# Designing an antibody Fv against a DUF551 domain-containing protein

The target was a DUF551 domain-containing protein from Pseudomonadota: MTTETITWHPVAERLPDDDTTVLLAVECDDEPTWPGFHSEGGWYYVSGARVAARVTHWADMPGGPKG

The starting Fv, with its heavy chain (HC) and light chain (LC) each numbered sequentially, was the first template: VH: EVQLVESGGVLVKPGGSLKLSCAASGFTVSDYFMSWVRQTPEKRLEWVATIQPKLGFTYYTDDVKGRFTVSRDNARNNLFLQMSHLRSEDTGIYYCSRIRPPLTIFFWGRGTTLTVSS VL: DIQMTQSPTSLSVSVGETVTITCRISENVGDDVAWYQQKEGKSPQLLVYAASNLADGVPSRFSGSGSGTQYSLKINSLQSEDFGNYYCQHTFELPPTFGGGTKVEIK

Nothing was measured; all structures and effects on binding were computed predictions.

## Mutant 1: HC Gln52Phe and HC Arg100His

Against the template, HC Gln52Phe with HC Arg100His was predicted to leave the Fv a far poorer binder. HC Gln52 in CDR-H2 had grazed target Val46, while HC Arg100 in CDR-H3 had formed a salt bridge with target Glu40. The mutant could not be placed reliably, but histidine, being shorter and mostly uncharged, probably could not preserve that bridge.

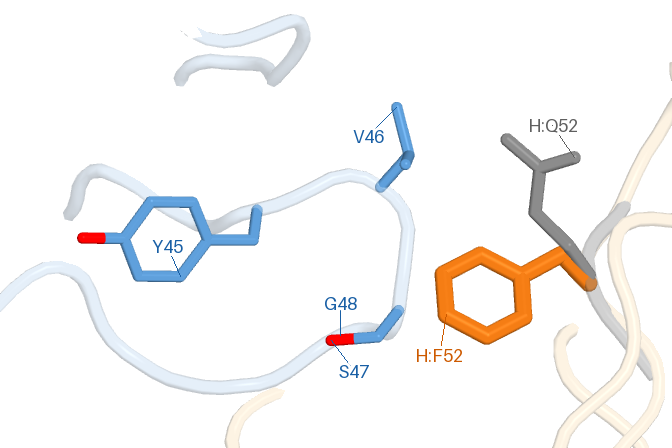
HC Gln52Phe laid onto the template's pose, with the old side chain gray, the new one orange and target Tyr45 through Gly48 blue. Each close-up shows one of several predicted models, with close polar atoms joined by dashes; only those that persist from model to model count as bonds in the text.

## Mutant 2: HC Pro102Gln and LC Phe92Trp

Against the target, HC Pro102Gln with LC Phe92Trp made for a much worse predicted binder. HC Pro102 in CDR-H3 had rested against target Tyr44 and Arg50. LC Phe92 in CDR-L3 had contacted target Ala52 and shared a backbone hydrogen bond with target Arg50. No dependable pose emerged; the larger side chains may have crowded this arginine.

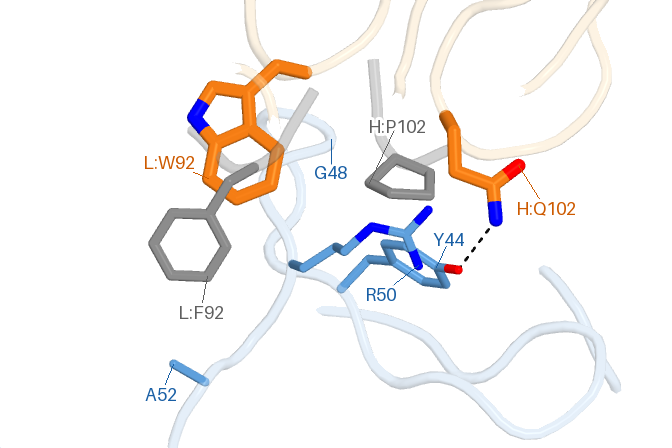
HC Pro102Gln and LC Phe92Trp beside target Tyr44, Arg50 and Ala52.

## Mutant 3: HC Tyr59Val and HC Pro101Thr

Adding HC Tyr59Val and HC Pro101Thr was expected to make binding far weaker. HC Tyr59 in CDR-H2 had lain against target Ser47, and HC Pro101 in CDR-H3 against the aromatic target residues Phe37 and Tyr44. Short, branched side chains may have fitted these surfaces less well than rings, although the mutant's placement was too uncertain to tell.

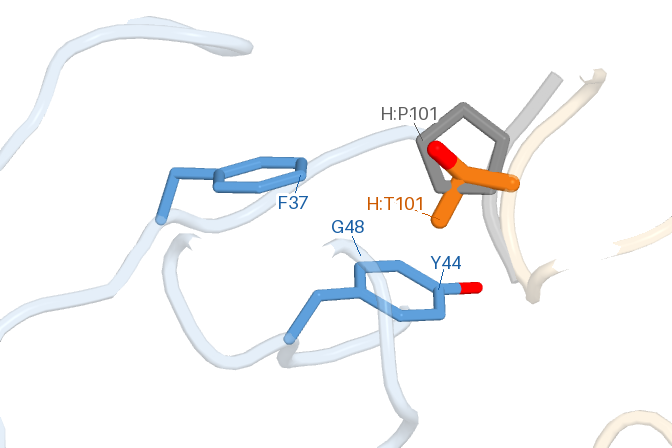
HC Pro101Thr beside target Phe37, Tyr44 and Gly48.

## Mutant 4: HC Leu103Phe and HC Ile105Asn

Due to HC Leu103Phe and HC Ile105Asn, both in CDR-H3, the modelled interaction was severely undermined. HC Phe103 kept leucine's contacts with target Gly48 and Ala49 and added Ser47; HC position 105 had no lasting contact before or after. Elsewhere, HC Phe33 lost target Val46, while target Arg50 lost its packing with LC Asp32 and its hydrogen bond with LC Phe92. The bulkier ring may have gained its contact at their expense.

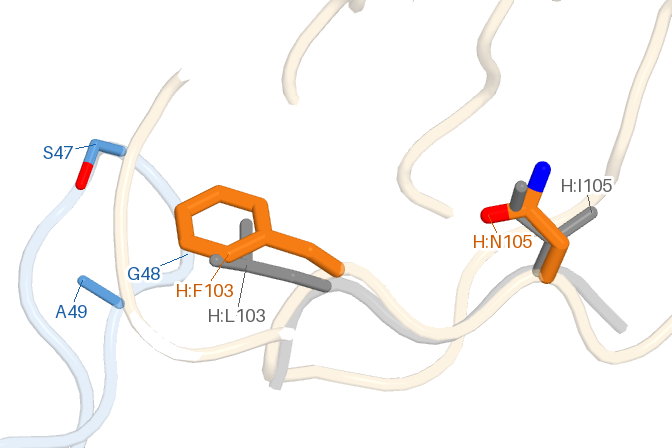
HC Leu103Phe and HC Ile105Asn with target Ser47, Gly48 and Ala49.

## Mutant 5: HC Tyr59Leu and HC Pro101Met

Relative to the template, HC Tyr59Leu with HC Pro101Met was predicted to leave a much poorer binder. HC Leu59 gave up target Ser47 and only brushed Val46. HC Met101 retained target Phe37 and Tyr44 and also reached Ser39 and Gly48, but the pose shifted. HC Phe33 left target Val46, Ser47 and Gly48 for Asp19, which HC Pro53 also met, and HC Gln52 hydrogen-bonded to the backbone of target Val46. These gains apparently did not compensate for the original fit.

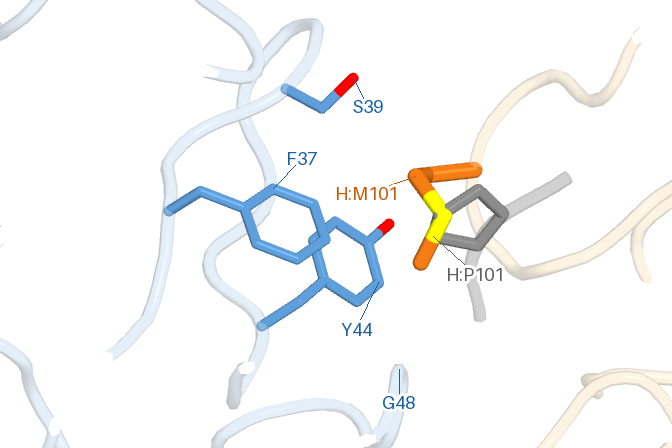
HC Pro101Met among target Phe37, Ser39, Tyr44 and Gly48.

## Mutant 6: HC Gln52Phe and LC Phe92Glu

HC Gln52Phe with LC Phe92Glu made for a far worse predicted binder. As in mutant 1, which shared HC Phe52, no trustworthy pose was found, suggesting that a ring fitted poorly where glutamine had skimmed target Val46. However, LC Glu92 also put a charge where phenylalanine had met target Ala52, so either replacement could have been responsible.

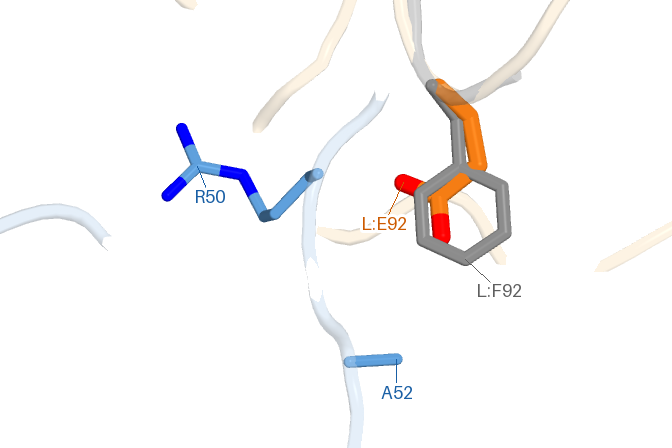
LC Phe92Glu laid onto the template's pose near target Arg50 and Ala52.

## Mutant 7: HC Gln52Asn and LC Glu93Lys

Adding HC Gln52Asn and LC Glu93Lys was expected to make binding tighter. Asparagine, one methylene shorter than glutamine, turned a marginal contact with target Val46 into a hydrogen bond to its backbone. LC position 93 in CDR-L3 still only grazed target Ala49, but neighbouring LC Phe92 gained packing against target Arg50. The hydrogen bond offered a plausible explanation, though the charge reversal may also have helped. Both replacements entered the template.

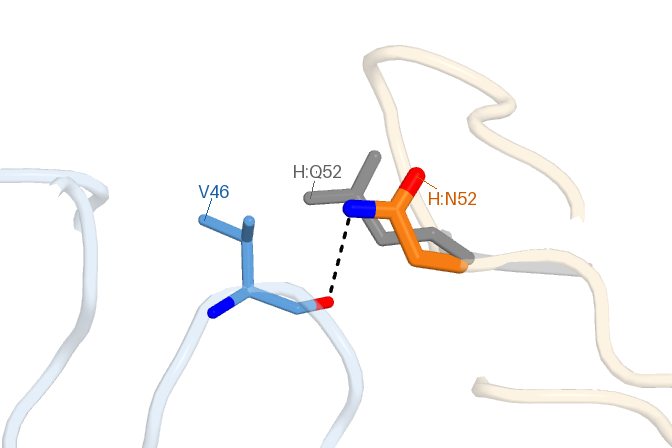
HC Gln52Asn beside target Val46.

## Mutant 8: HC Tyr59His and HC Leu103Thr

Due to HC Tyr59His and HC Leu103Thr, the predicted interaction was greatly undermined. The tyrosine had covered target Ser47, and the leucine target Gly48 and Ala49. Smaller polar side chains may have covered this loop less effectively, but the complex was too uncertain to show new contacts.

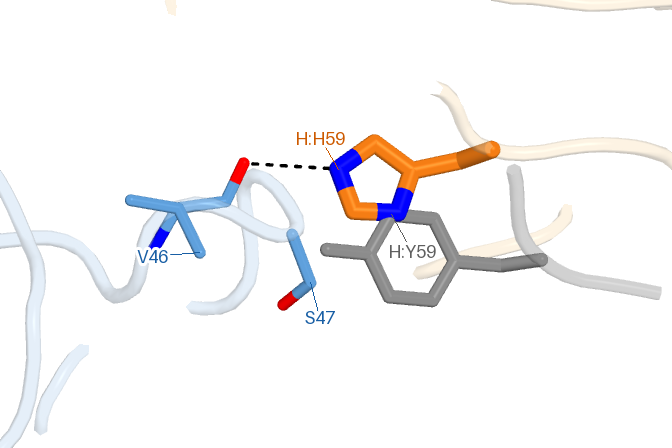
HC Tyr59His near target Val46 and Ser47.

## Mutant 9: HC Leu103Phe and HC Phe106Ser

Against the template, HC Leu103Phe with HC Phe106Ser was predicted to leave a poorer binder. HC position 106 in CDR-H3 made no persistent target contact in either form. HC Phe103 again added target Ser47 to Gly48 and Ala49, while LC Phe92 lost both its hydrogen bond and its packing with target Arg50. That bond had also disappeared in mutant 4, suggesting that the shared HC Phe103 disturbed it.

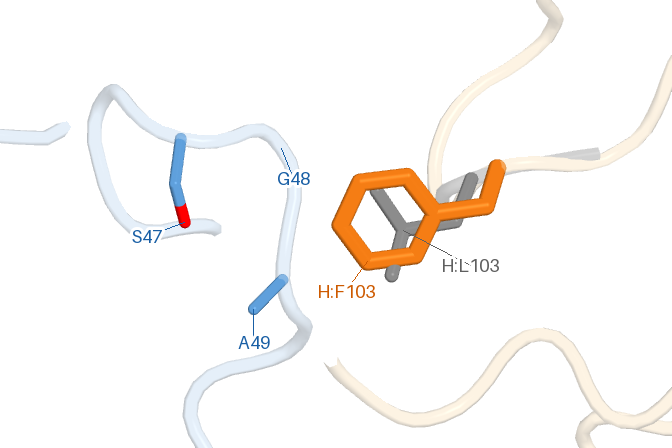
HC Leu103Phe beside target Ser47, Gly48 and Ala49.

## Mutant 10: HC Lys54His and HC Arg100Gly

Against the target, HC Lys54His with HC Arg100Gly made for a worse predicted binder. Neither residue at HC position 54 in CDR-H2 engaged the target consistently. HC Gly100, lacking a side chain, forfeited the salt bridge to target Glu40, a likely cause of the decline. LC Phe92 also lost its packing against target Arg50.

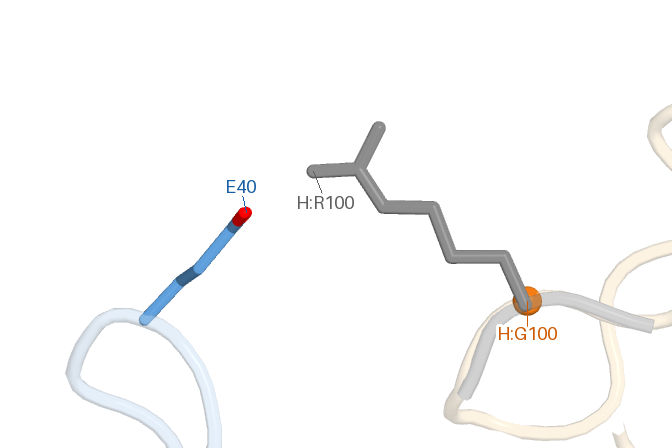
HC Arg100Gly with target Glu40.

## Mutant 11: HC Pro102Arg and LC Phe92Met

Adding HC Pro102Arg and LC Phe92Met was expected to make binding much weaker. Both original residues had pressed against target Arg50, the proline also meeting target Tyr44 and the phenylalanine target Ala52. No credible pose resulted. The new arginine might have repelled the target's, but mutant 2 fared similarly with neutral glutamine, so losing the compact proline was a simpler inference.

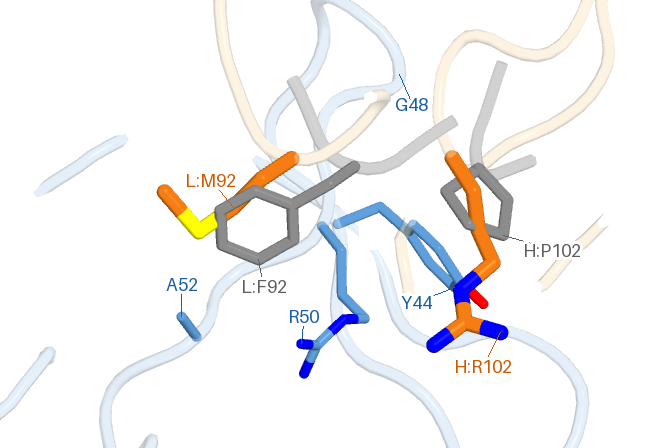
HC Pro102Arg and LC Phe92Met near target Tyr44, Arg50 and Ala52.

## Mutant 12: HC Tyr59Ala and HC Arg100His

Due to HC Tyr59Ala and HC Arg100His, the computed interaction was undermined. The packing against target Ser47 and the salt bridge to target Glu40 both disappeared, as did the packing of LC Phe92 against target Arg50. HC Leu55 reached target Thr21 and HC Leu103 gained a backbone hydrogen bond with target Gly48, seemingly too little to offset the losses.

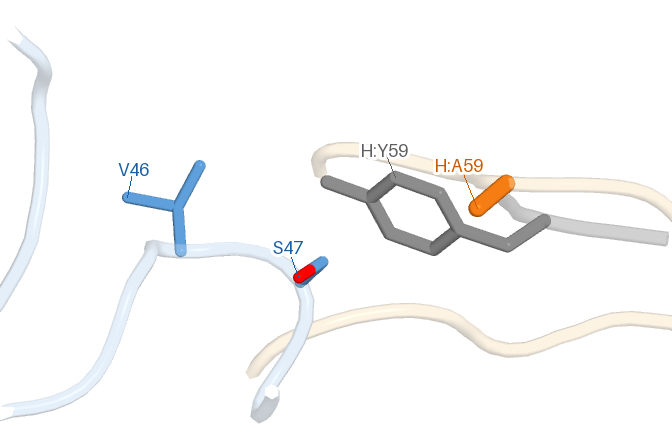
HC Tyr59Ala with target Val46 and Ser47.

## Mutant 13: HC Tyr59Lys and LC Asp32Tyr

Compared with the template, HC Tyr59Lys with LC Asp32Tyr was predicted to leave a far poorer binder. LC Asp32 in CDR-L1 had lain against target Arg50 and formed a salt bridge with it, which neutral tyrosine could not reproduce. HC Lys59 removed the ring beside target Ser47. Both losses probably mattered, although the mutant's orientation remained unresolved.

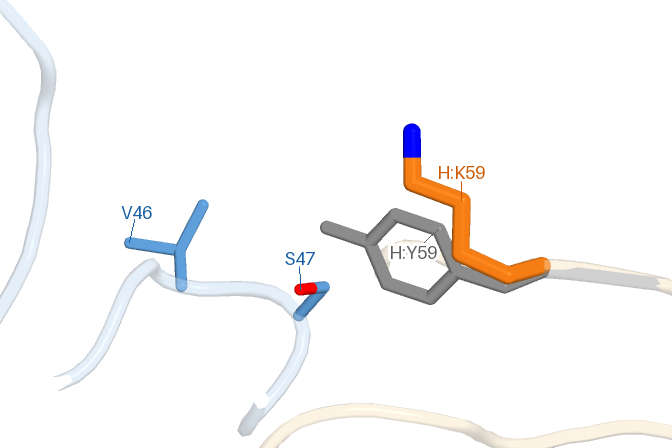
HC Tyr59Lys laid onto the template's pose near target Val46 and Ser47.

## Mutant 14: HC Pro101His and LC Phe92Gln

HC Pro101His with LC Phe92Gln made for an essentially unchanged binder in the prediction. HC His101 kept proline's contacts with target Phe37 and Tyr44, adding packing and a hydrogen bond with Ser39. LC Gln92 retained the backbone hydrogen bond with target Arg50 but lost the packing against Arg50 and Ala52. Gain and loss may have cancelled, and the template stayed as it was.

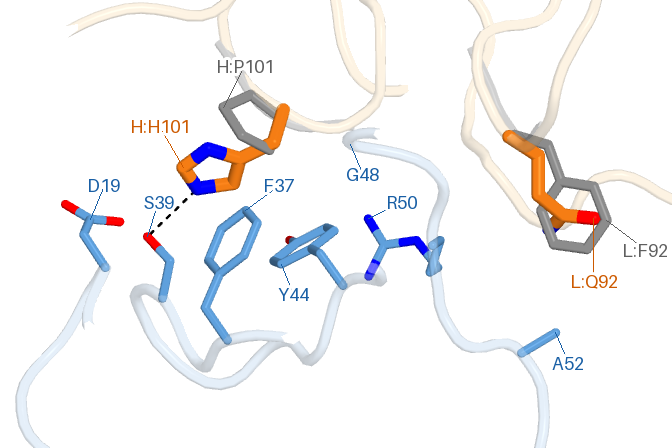
HC Pro101His and LC Phe92Gln among target Phe37, Ser39, Tyr44, Arg50 and Ala52.

## Mutant 15: HC Phe33Leu and HC Phe57Val

Adding HC Phe33Leu and HC Phe57Val was expected to make binding tighter. HC Phe33 in CDR-H1 had contacted target Phe37, Val46, Ser47 and Gly48, whereas leucine kept only Ser47. HC Val57 in CDR-H2 lost a glancing contact with target Val46. However, HC Leu55 now settled against that valine, and HC Leu103 gained a backbone hydrogen bond with target Gly48. Removing bulk may have let the loops seat better, though neither replacement was tried alone. Both were kept.

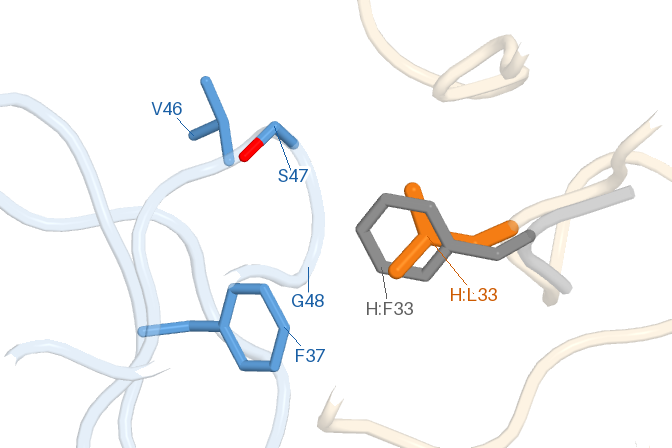
HC Phe33Leu with target Phe37, Val46, Ser47 and Gly48.

## What the target wanted from a binder

Mutant 15 was the best design overall, predicted to bind far better than the starting Fv. It carried HC Phe33Leu, HC Gln52Asn, HC Phe57Val and LC Glu93Lys, and its interface was modelled with confidence.

Its sequence was: VH: EVQLVESGGVLVKPGGSLKLSCAASGFTVSDYLMSWVRQTPEKRLEWVATINPKLGVTYYTDDVKGRFTVSRDNARNNLFLQMSHLRSEDTGIYYCSRIRPPLTIFFWGRGTTLTVSS VL: DIQMTQSPTSLSVSVGETVTITCRISENVGDDVAWYQQKEGKSPQLLVYAASNLADGVPSRFSGSGSGTQYSLKINSLQSEDFGNYYCQHTFKLPPTFGGGTKVEIK

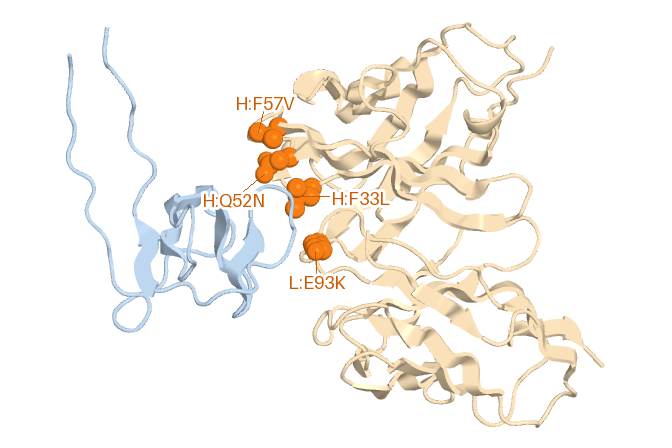
The final complex, with the target pale blue, the Fv pale orange and side chains differing from the start as orange spheres.

The predictions favored a close fit along the target loop from Val46 to Arg50. Its backbone took hydrogen bonds from the short amide of HC Asn52 and the backbones of HC Leu103 and LC Phe92. Leucines at HC positions 33, 55 and 103 and aromatic rings at HC 59 and LC 92 supplied the packing. Complementary charges were also favored, with HC Arg100 facing target Glu40 and LC Asp32 facing target Arg50. Compact rings at HC 101 and 102 suited the target's Phe37 and Tyr44 patch, with histidine tolerated at HC 101 alongside LC Gln92.

The predictions disfavored mutants that removed either salt bridge, replaced HC Tyr59 or HC Pro102, or put phenylalanine at HC 52 or 103. Because replacements came in pairs, these preferences remained inferences. Extra contacts at one position were a poor guide, and the favored designs preserved the charge pairs while adding hydrogen bonds to the target's backbone.